Editing a nanobody against a mussel fatty acid-binding protein

The surface this nanobody covers spans helices, loops and strands, with greasy side chains interspersed among charged ones. It belongs to fatty acid-binding protein 1, liver-like isoform X2, from Mytilus. All structures and binding outcomes here are computed, and none has been checked by experiment.

Target sequence: MSNFLGKWKGDGSSFVNFEAFAKASGLPDEVYEKLKQGTYSLEFSRNGDTWSYEVVSSILPTKTYTFQPGIEVSTTDLFGKASKFIAVFDSDSKMTLQEQAEMMDWQNITVTREIKEDVMLMDVELENGVKMSQEFTRC

Starting nanobody: ELQLVESGGGLVQAGGSLTVSCAASGSTISGYTMGWSRQAPGKERELVAEISPRGTTKYADTVKGRFTISRDNAKNTLYLQMNSLKPEDTAMYYCAALYSLFAPGIEFGYWGQGTQVTVSG

Predicted complex (target, then binder):
Amino acid sequence: MSNFLGKWKGDGSSFVNFEAFAKASGLPDEVYEKLKQGTYSLEFSRNGDTWSYEVVSSILPTKTYTFQPGIEVSTTDLFGKASKFIAVFDSDSKMTLQEQAEMMDWQNITVTREIKEDVMLMDVELENGVKMSQEFTRC
Amino acid sequence: ELQLVESGGGLVQAGGSLTVSCAASGSTISGYTMGWSRQAPGKERELVAEISPRGTTKYADTVKGRFTISRDNAKNTLYLQMNSLKPEDTAMYYCAALYSLFAPGIEFGYWGQGTQVTVSG
């Protein structure tokens, strides 16, 4: 049984290195400030080999992703620009997602999620090595 | 909240020129990728031009060399200069702002109500 299943909550108080990450990623100042004040929830679910996770926030549109571990998923953004990702579970408590998007000039962005007890640490690393982190708590 | 209002549309003869504008309010456009989309009757919406916060432009092949997108962050305004207009350019033109940072899919999109451009032959 994967430890990721269920609901997780977080907010901007747990951001680490967010200012440097925002500058390196081109985040507009107003979006940066909104994200610092935002609340976030993640919900992981599965149906057979297919996983879903839903991101709900106080400042972003709700987004649901569906994937099979190790299989590339292709999506498009609101301008129709391409993006893709591959997610793998390294263990019942660790997953790694690699993504590339046209909006980010196809640089490889790595998202790592690791669970220890009821806390999930999420790291987001840009190709140039600039990294931020955020914590989520199981609810 | 960023709000976008287009203006400057109208009727123009083929071969002519027209500038459409997009006034933004509620927030600055300076950090957004801005774009112009168009939708002709019975067709899907098409992105025709975009301009990044750093000023990098991209154009659809159908308008390249004829259309110029520009932004004036101080006036909080986006422009599309359309030259050598063709009847096929007839459409409702929409201003758009996008911020997208994938991980896990941070994406904001804002759209205006559109301004009609009609090109007669």

Numbering runs sequentially along each chain, without an antibody scheme. Every edit is to the binder, and each step is built on and compared with the running best, initially the starting nanobody.

1. What does Ser27→Asn/Ser100→Pro/Phe102→Gly/Ala103→Leu do? Prediction: binding is far weaker, with no reliable pose. Beforehand, binder Ser27 hydrogen-bonds to target Glu30, and binder Phe102 rests against target Tyr65, Phe85 and Glu99. Removing that ring while adding a proline may disrupt the CDR3 loop, but no single edit can be blamed.

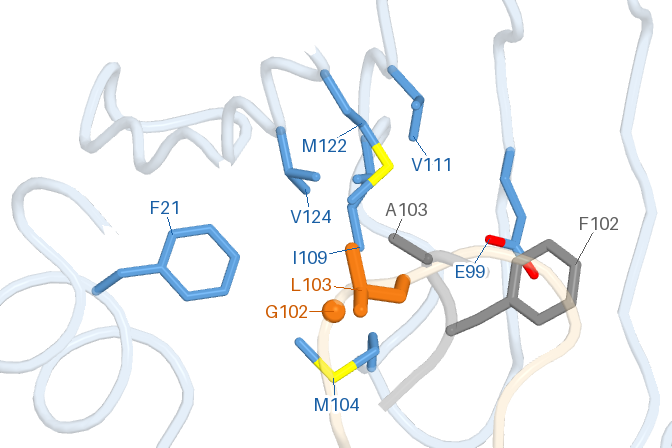
Ala103→Leu and Phe102→Gly near target Phe21, Glu99 and Val124, with old side chains gray, new ones orange and target residues blue. Throughout, dashed lines are the polar contacts of just the one model drawn; the discussion ignores those that don't recur across predictions.

2. How does Ala103→Lys fare? Prediction: it is computed to be highly unfavorable. The alanine just grazes target Glu99, Val111 and Val124, and the lysine version cannot be placed with confidence. A long, charged side chain probably fits this partly greasy spot poorly, despite the nearby acid.

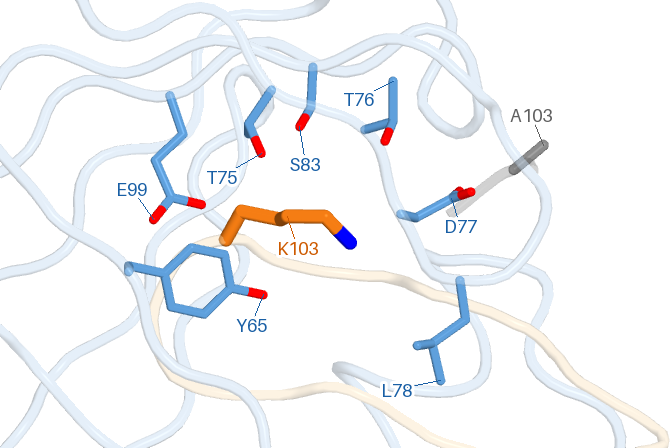
Ala103→Lys with target Tyr65, Asp77 and Glu99, the old binder overlaid on the new pose.

3. What about Ile106→Thr/Phe108→Leu? Prediction: the pair is very harmful. Binder Ile106 originally touches target Leu35, and binder Phe108 meets target Val31 and Leu60. The pose becomes uncertain, perhaps because a polar threonine and a smaller leucine cover this hydrophobic patch less well.

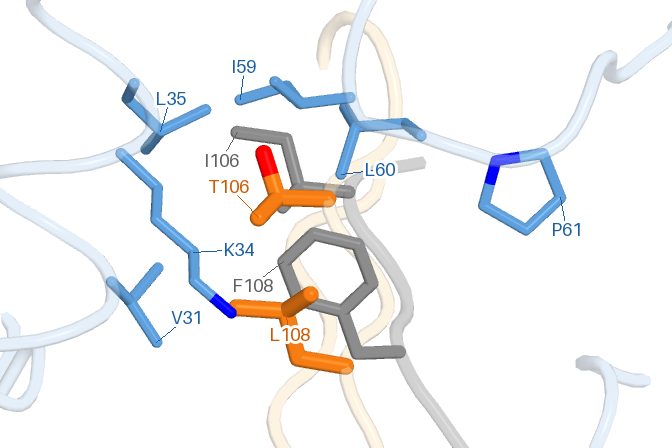
Phe108→Leu and Ile106→Thr beside target Val31, Leu35 and Leu60.

4. What follows from Tyr32→Ser/Tyr99→Trp/Gly105→Tyr/Gly109→Asp? Prediction: the design is far inferior by the score. Before the edits, binder Tyr32 hydrogen-bonds to target Glu30, and binder Tyr99 lies along target Gly26, Leu27 and Pro28. No dependable pose remains to show which edit matters.

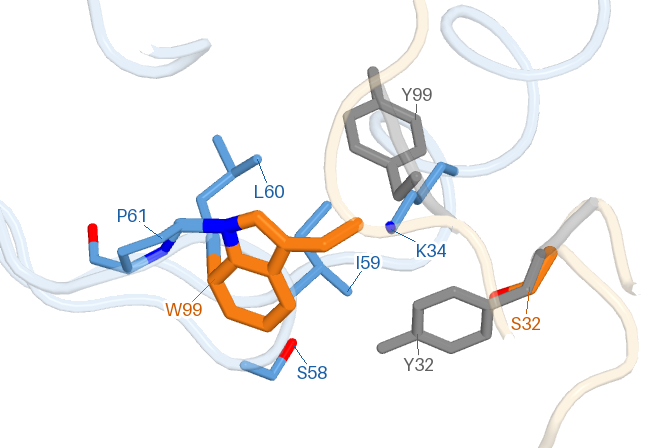
Tyr99→Trp and Tyr32→Ser with target Lys34, Ile59 and Leu60, the old binder overlaid on the new pose.

5. How does Gly31→Asn/Phe102→Tyr/Pro104→Leu/Gly109→Glu compare? Prediction: binding is about the same, so the running best stays. The nanobody adopts a different pose. Its residue 102 loses steady contact, while its residue 104 leaves target Tyr53 and Tyr65 for Lys34, Ile59, Leu60 and Phe79, possibly an even trade.

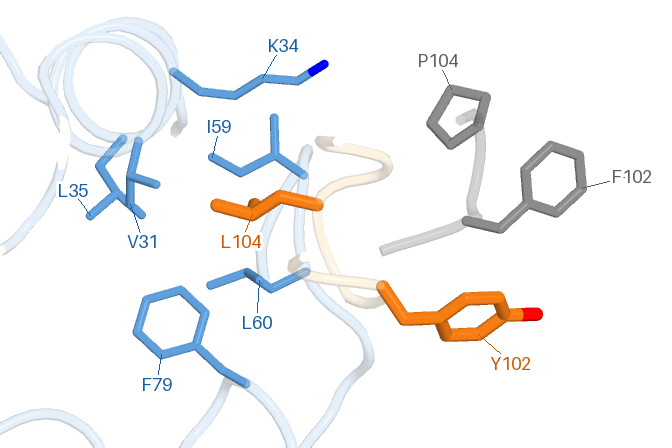
Pro104→Leu and Phe102→Tyr with target Lys34, Leu60 and Phe79, the old binder overlaid on the new pose.

6. What happens with Tyr32→Asn/Leu98→Lys/Phe102→Tyr/Ile106→Leu? Prediction: binding is much weaker, and the pose is unresolved. Binder Leu98 starts out against target Asp77, Leu78 and Phe79. A charge beside the two hydrophobic residues could be costly, though the other edits may contribute.

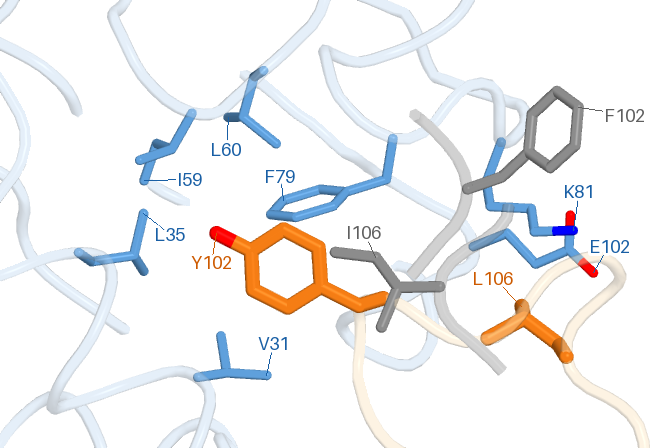
Phe102→Tyr and Ile106→Leu with target Leu35, Leu60 and Phe79, the old binder overlaid on the new pose.

7. What does Pro104→Leu do alone? Prediction: binding is stronger, and this becomes the running best. The proline's contact with target Tyr53 and backbone hydrogen bond to target Tyr65 give way to leucine packing against target Met132. Longer hydrophobic reach or a freer backbone may explain the gain.

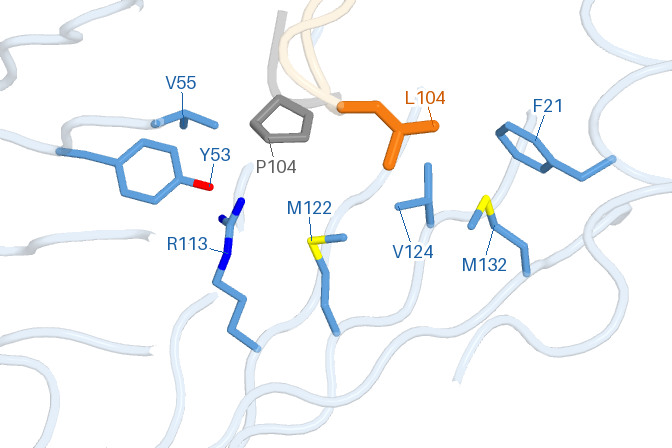
Pro104→Leu among target Tyr53, Val55 and Met132.

8. And Leu101→Phe? Prediction: it is harmless but no real improvement, and is not kept. The ring retains the leucine's contacts with target Phe21 and Met104 and adds Ser25, Ile109, Val124 and Leu126. The pocket seems to accept either side chain, so more contact need not mean a better design.

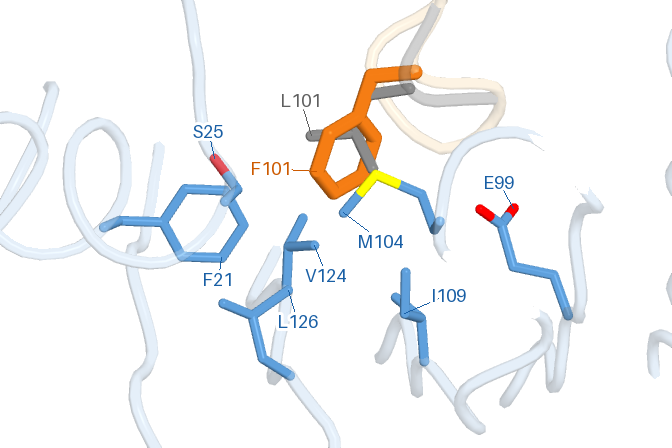
Leu101→Phe among target Phe21, Met104 and Ile109.

9. Where does Tyr32→Glu/Ala96→Met/Phe108→Leu/Tyr110→Val lead? Prediction: the set is strongly unfavorable, leaving no trustworthy pose. Both binder tyrosines hydrogen-bond to target Glu30 in the running best. Removing those bonds and putting an acid beside an acid is one plausible cause.

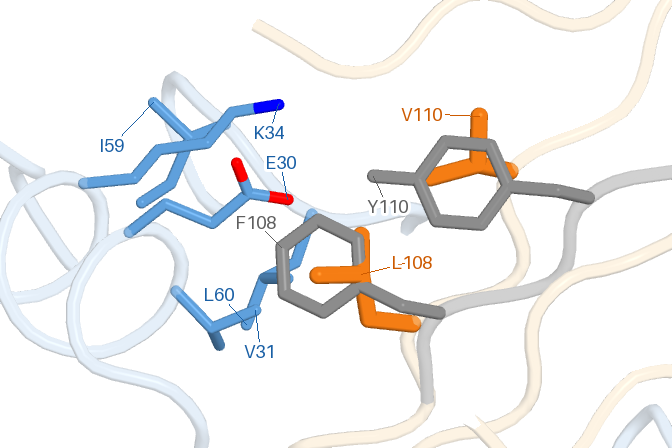
Phe108→Leu and Tyr110→Val near target Glu30, Val31 and Leu60.

10. What is the effect of Phe102→Ser? Prediction: binding hardly changes, and the running best stands. Ring contacts with target Tyr65, Thr75, Phe85 and Glu99 are replaced by a backbone hydrogen bond to Tyr65. The ring therefore appears dispensable.

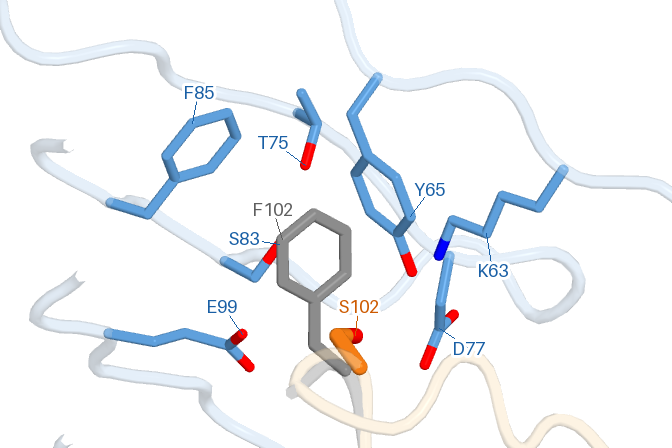
Phe102→Ser near target Tyr65, Phe85 and Glu99.

11. How does Gly109→Met do? Prediction: it is about level by the score and is not carried forward. The glycine only brushes target Leu78, whereas methionine settles against Leu78 and Phe79. Losses elsewhere may offset this, as binder Leu104 leaves target Met132 and binder Glu107 leaves target Asp77.

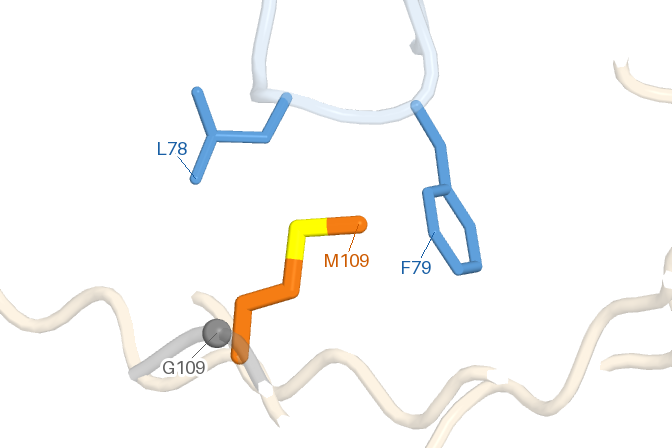
Gly109→Met beside target Leu78 and Phe79.

12. What comes of Ile29→Leu/Gly31→Asn/Phe102→Tyr/Ile106→Leu? Prediction: the set is roughly neutral and is not adopted. Binder Asn31 meets target Gly26 and Pro28, binder Tyr102 adds a backbone hydrogen bond to target Glu99, and binder Leu106 keeps the contact with target Leu35. Binder Glu107 loses its salt bridge to target Lys63, which may cancel any gains.

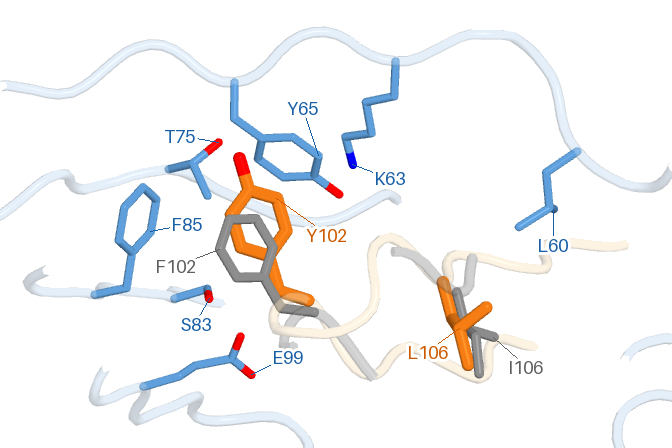
Phe102→Tyr and Ile106→Leu with target Leu60, Lys63, Tyr65 and Glu99.

13. What about Gly35→Tyr/Leu98→Met/Tyr99→Ile/Glu107→Asn? Prediction: the combination is very harmful, and no convincing pose emerges. It removes binder Tyr99, which hydrogen-bonds to target Ser25, and binder Glu107, which pairs with target Lys63 and bonds to the backbone of target Leu78. These polar links may matter, but neither edit is tested alone.

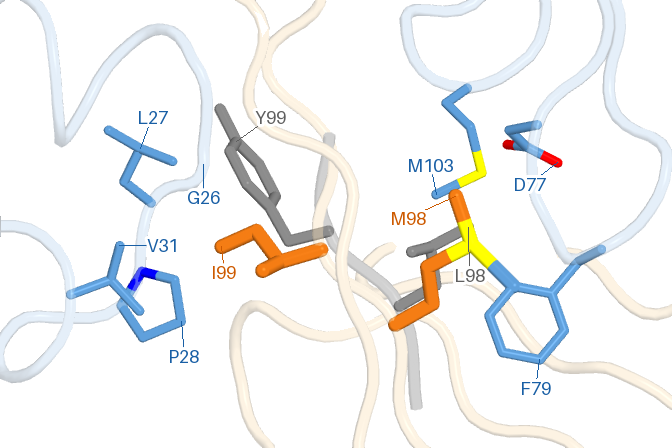
Tyr99→Ile and Leu98→Met near target Leu27, Pro28 and Phe79.

14. How does Tyr32→Phe/Leu101→Phe/Gly105→Pro/Ile106→Val fare? Prediction: the design is superior by the score and becomes the running best. Binder Phe32 gives up the hydrogen bond to target Glu30 but lies against Pro28, Glu30 and Val31. Binder Pro105 presses on target Val55 and Tyr65, where glycine made little contact, and may stiffen the loop. Binder Phe101 and Val106 add target Ile109 and Leu60, respectively. Leu101→Phe alone is neutral in step 8, so the gain likely needs at least one of its companions.

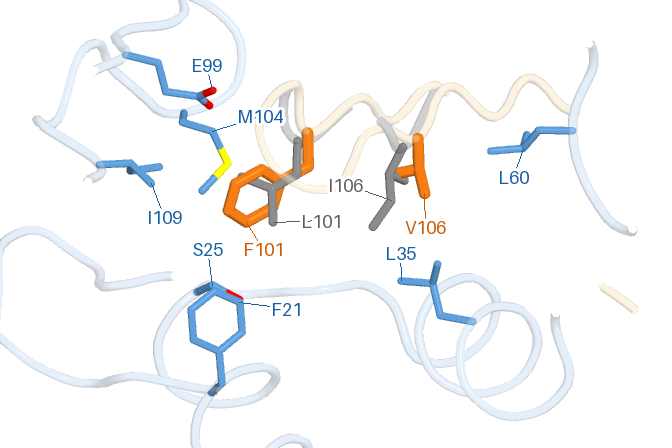
Leu101→Phe and Ile106→Val with target Phe21, Leu35, Leu60 and Ile109.

15. What does Phe102→Ser/Phe108→Ile do? Prediction: binding is stronger, and both edits join the running best. Binder Ser102 still touches target Tyr65 and hydrogen-bonds to target Glu99. Binder Ile108 keeps target Lys34 and Leu60 but leaves Val31, which binder Val106 now covers, and binder Leu104 regains target Met132. Smaller side chains may let the loop seat better, though neither edit is isolated on this background.

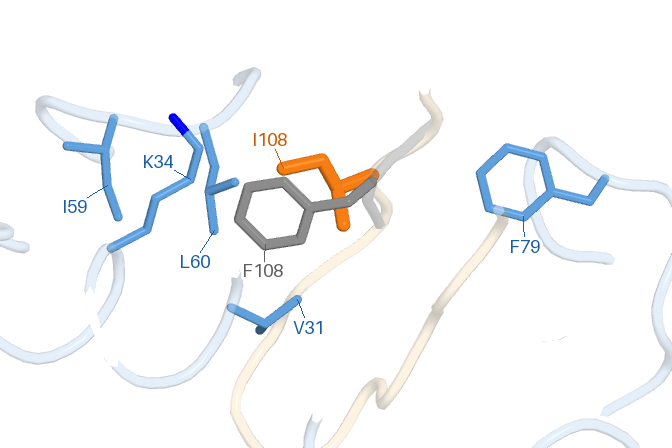
Phe108→Ile beside target Val31, Lys34 and Leu60.

16. What happens with Glu50→Gly? Prediction: binding is far weaker, and the running best is unchanged. The glutamate, in CDR2, forms a salt bridge with target Lys81, while glycine merely skims target Phe79. New contacts elsewhere do not compensate, suggesting that the charge pair, or the side chain's structural support, matters.

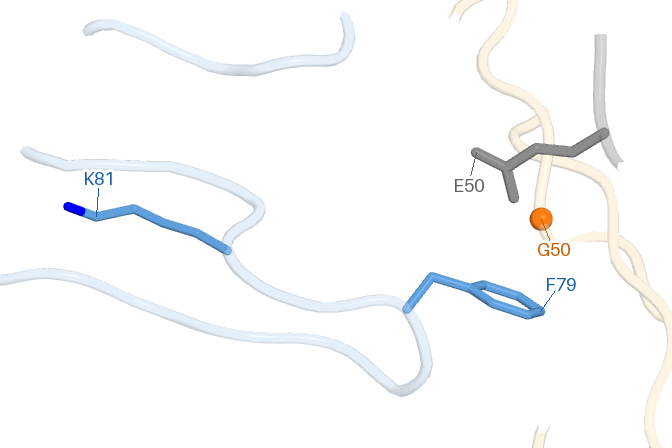
Glu50→Gly near target Phe79 and Lys81.

The overall best is the design from step 15, with predicted binding far stronger than at the start. It carries Tyr32→Phe/Leu101→Phe/Phe102→Ser/Pro104→Leu/Gly105→Pro/Ile106→Val/Phe108→Ile.

Final sequence: ELQLVESGGGLVQAGGSLTVSCAASGSTISGFTMGWSRQAPGKERELVAEISPRGTTKYADTVKGRFTISRDNAKNTLYLQMNSLKPEDTAMYYCAALYSFSALPVEIGYWGQGTQVTVSG

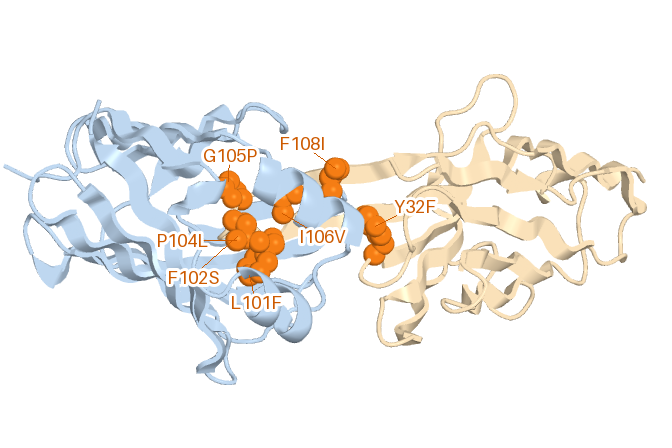
The final complex, with the target pale blue, the binder pale orange and side chains that differ from the start as orange spheres.

For this target, the predictions favor a largely hydrophobic CDR3. Leucine at binder position 104, near target Met132, is the only edit predicted to help on its own. Binder position 101 takes leucine or phenylalanine against target Phe21 and Met104, while 102 needs no ring. Binder Phe32, Pro105, Val106 and Ile108 cover target Pro28, Val31, Val55 and Leu60, although their support comes only from grouped edits. Binder Leu98 and Tyr99 remain against target Phe79 and Pro28, respectively.

Around this core, the predictions favor matched charges, most clearly binder Glu50 with target Lys81 and more tentatively binder Glu107 with target Lys63. They argue against stripping the side chain from binder position 50 or replacing the small alanine at 103 with lysine. Less certainly, they also disfavor polar or charged residues at binder positions 98 and 106, and the loss of an aromatic ring at 32.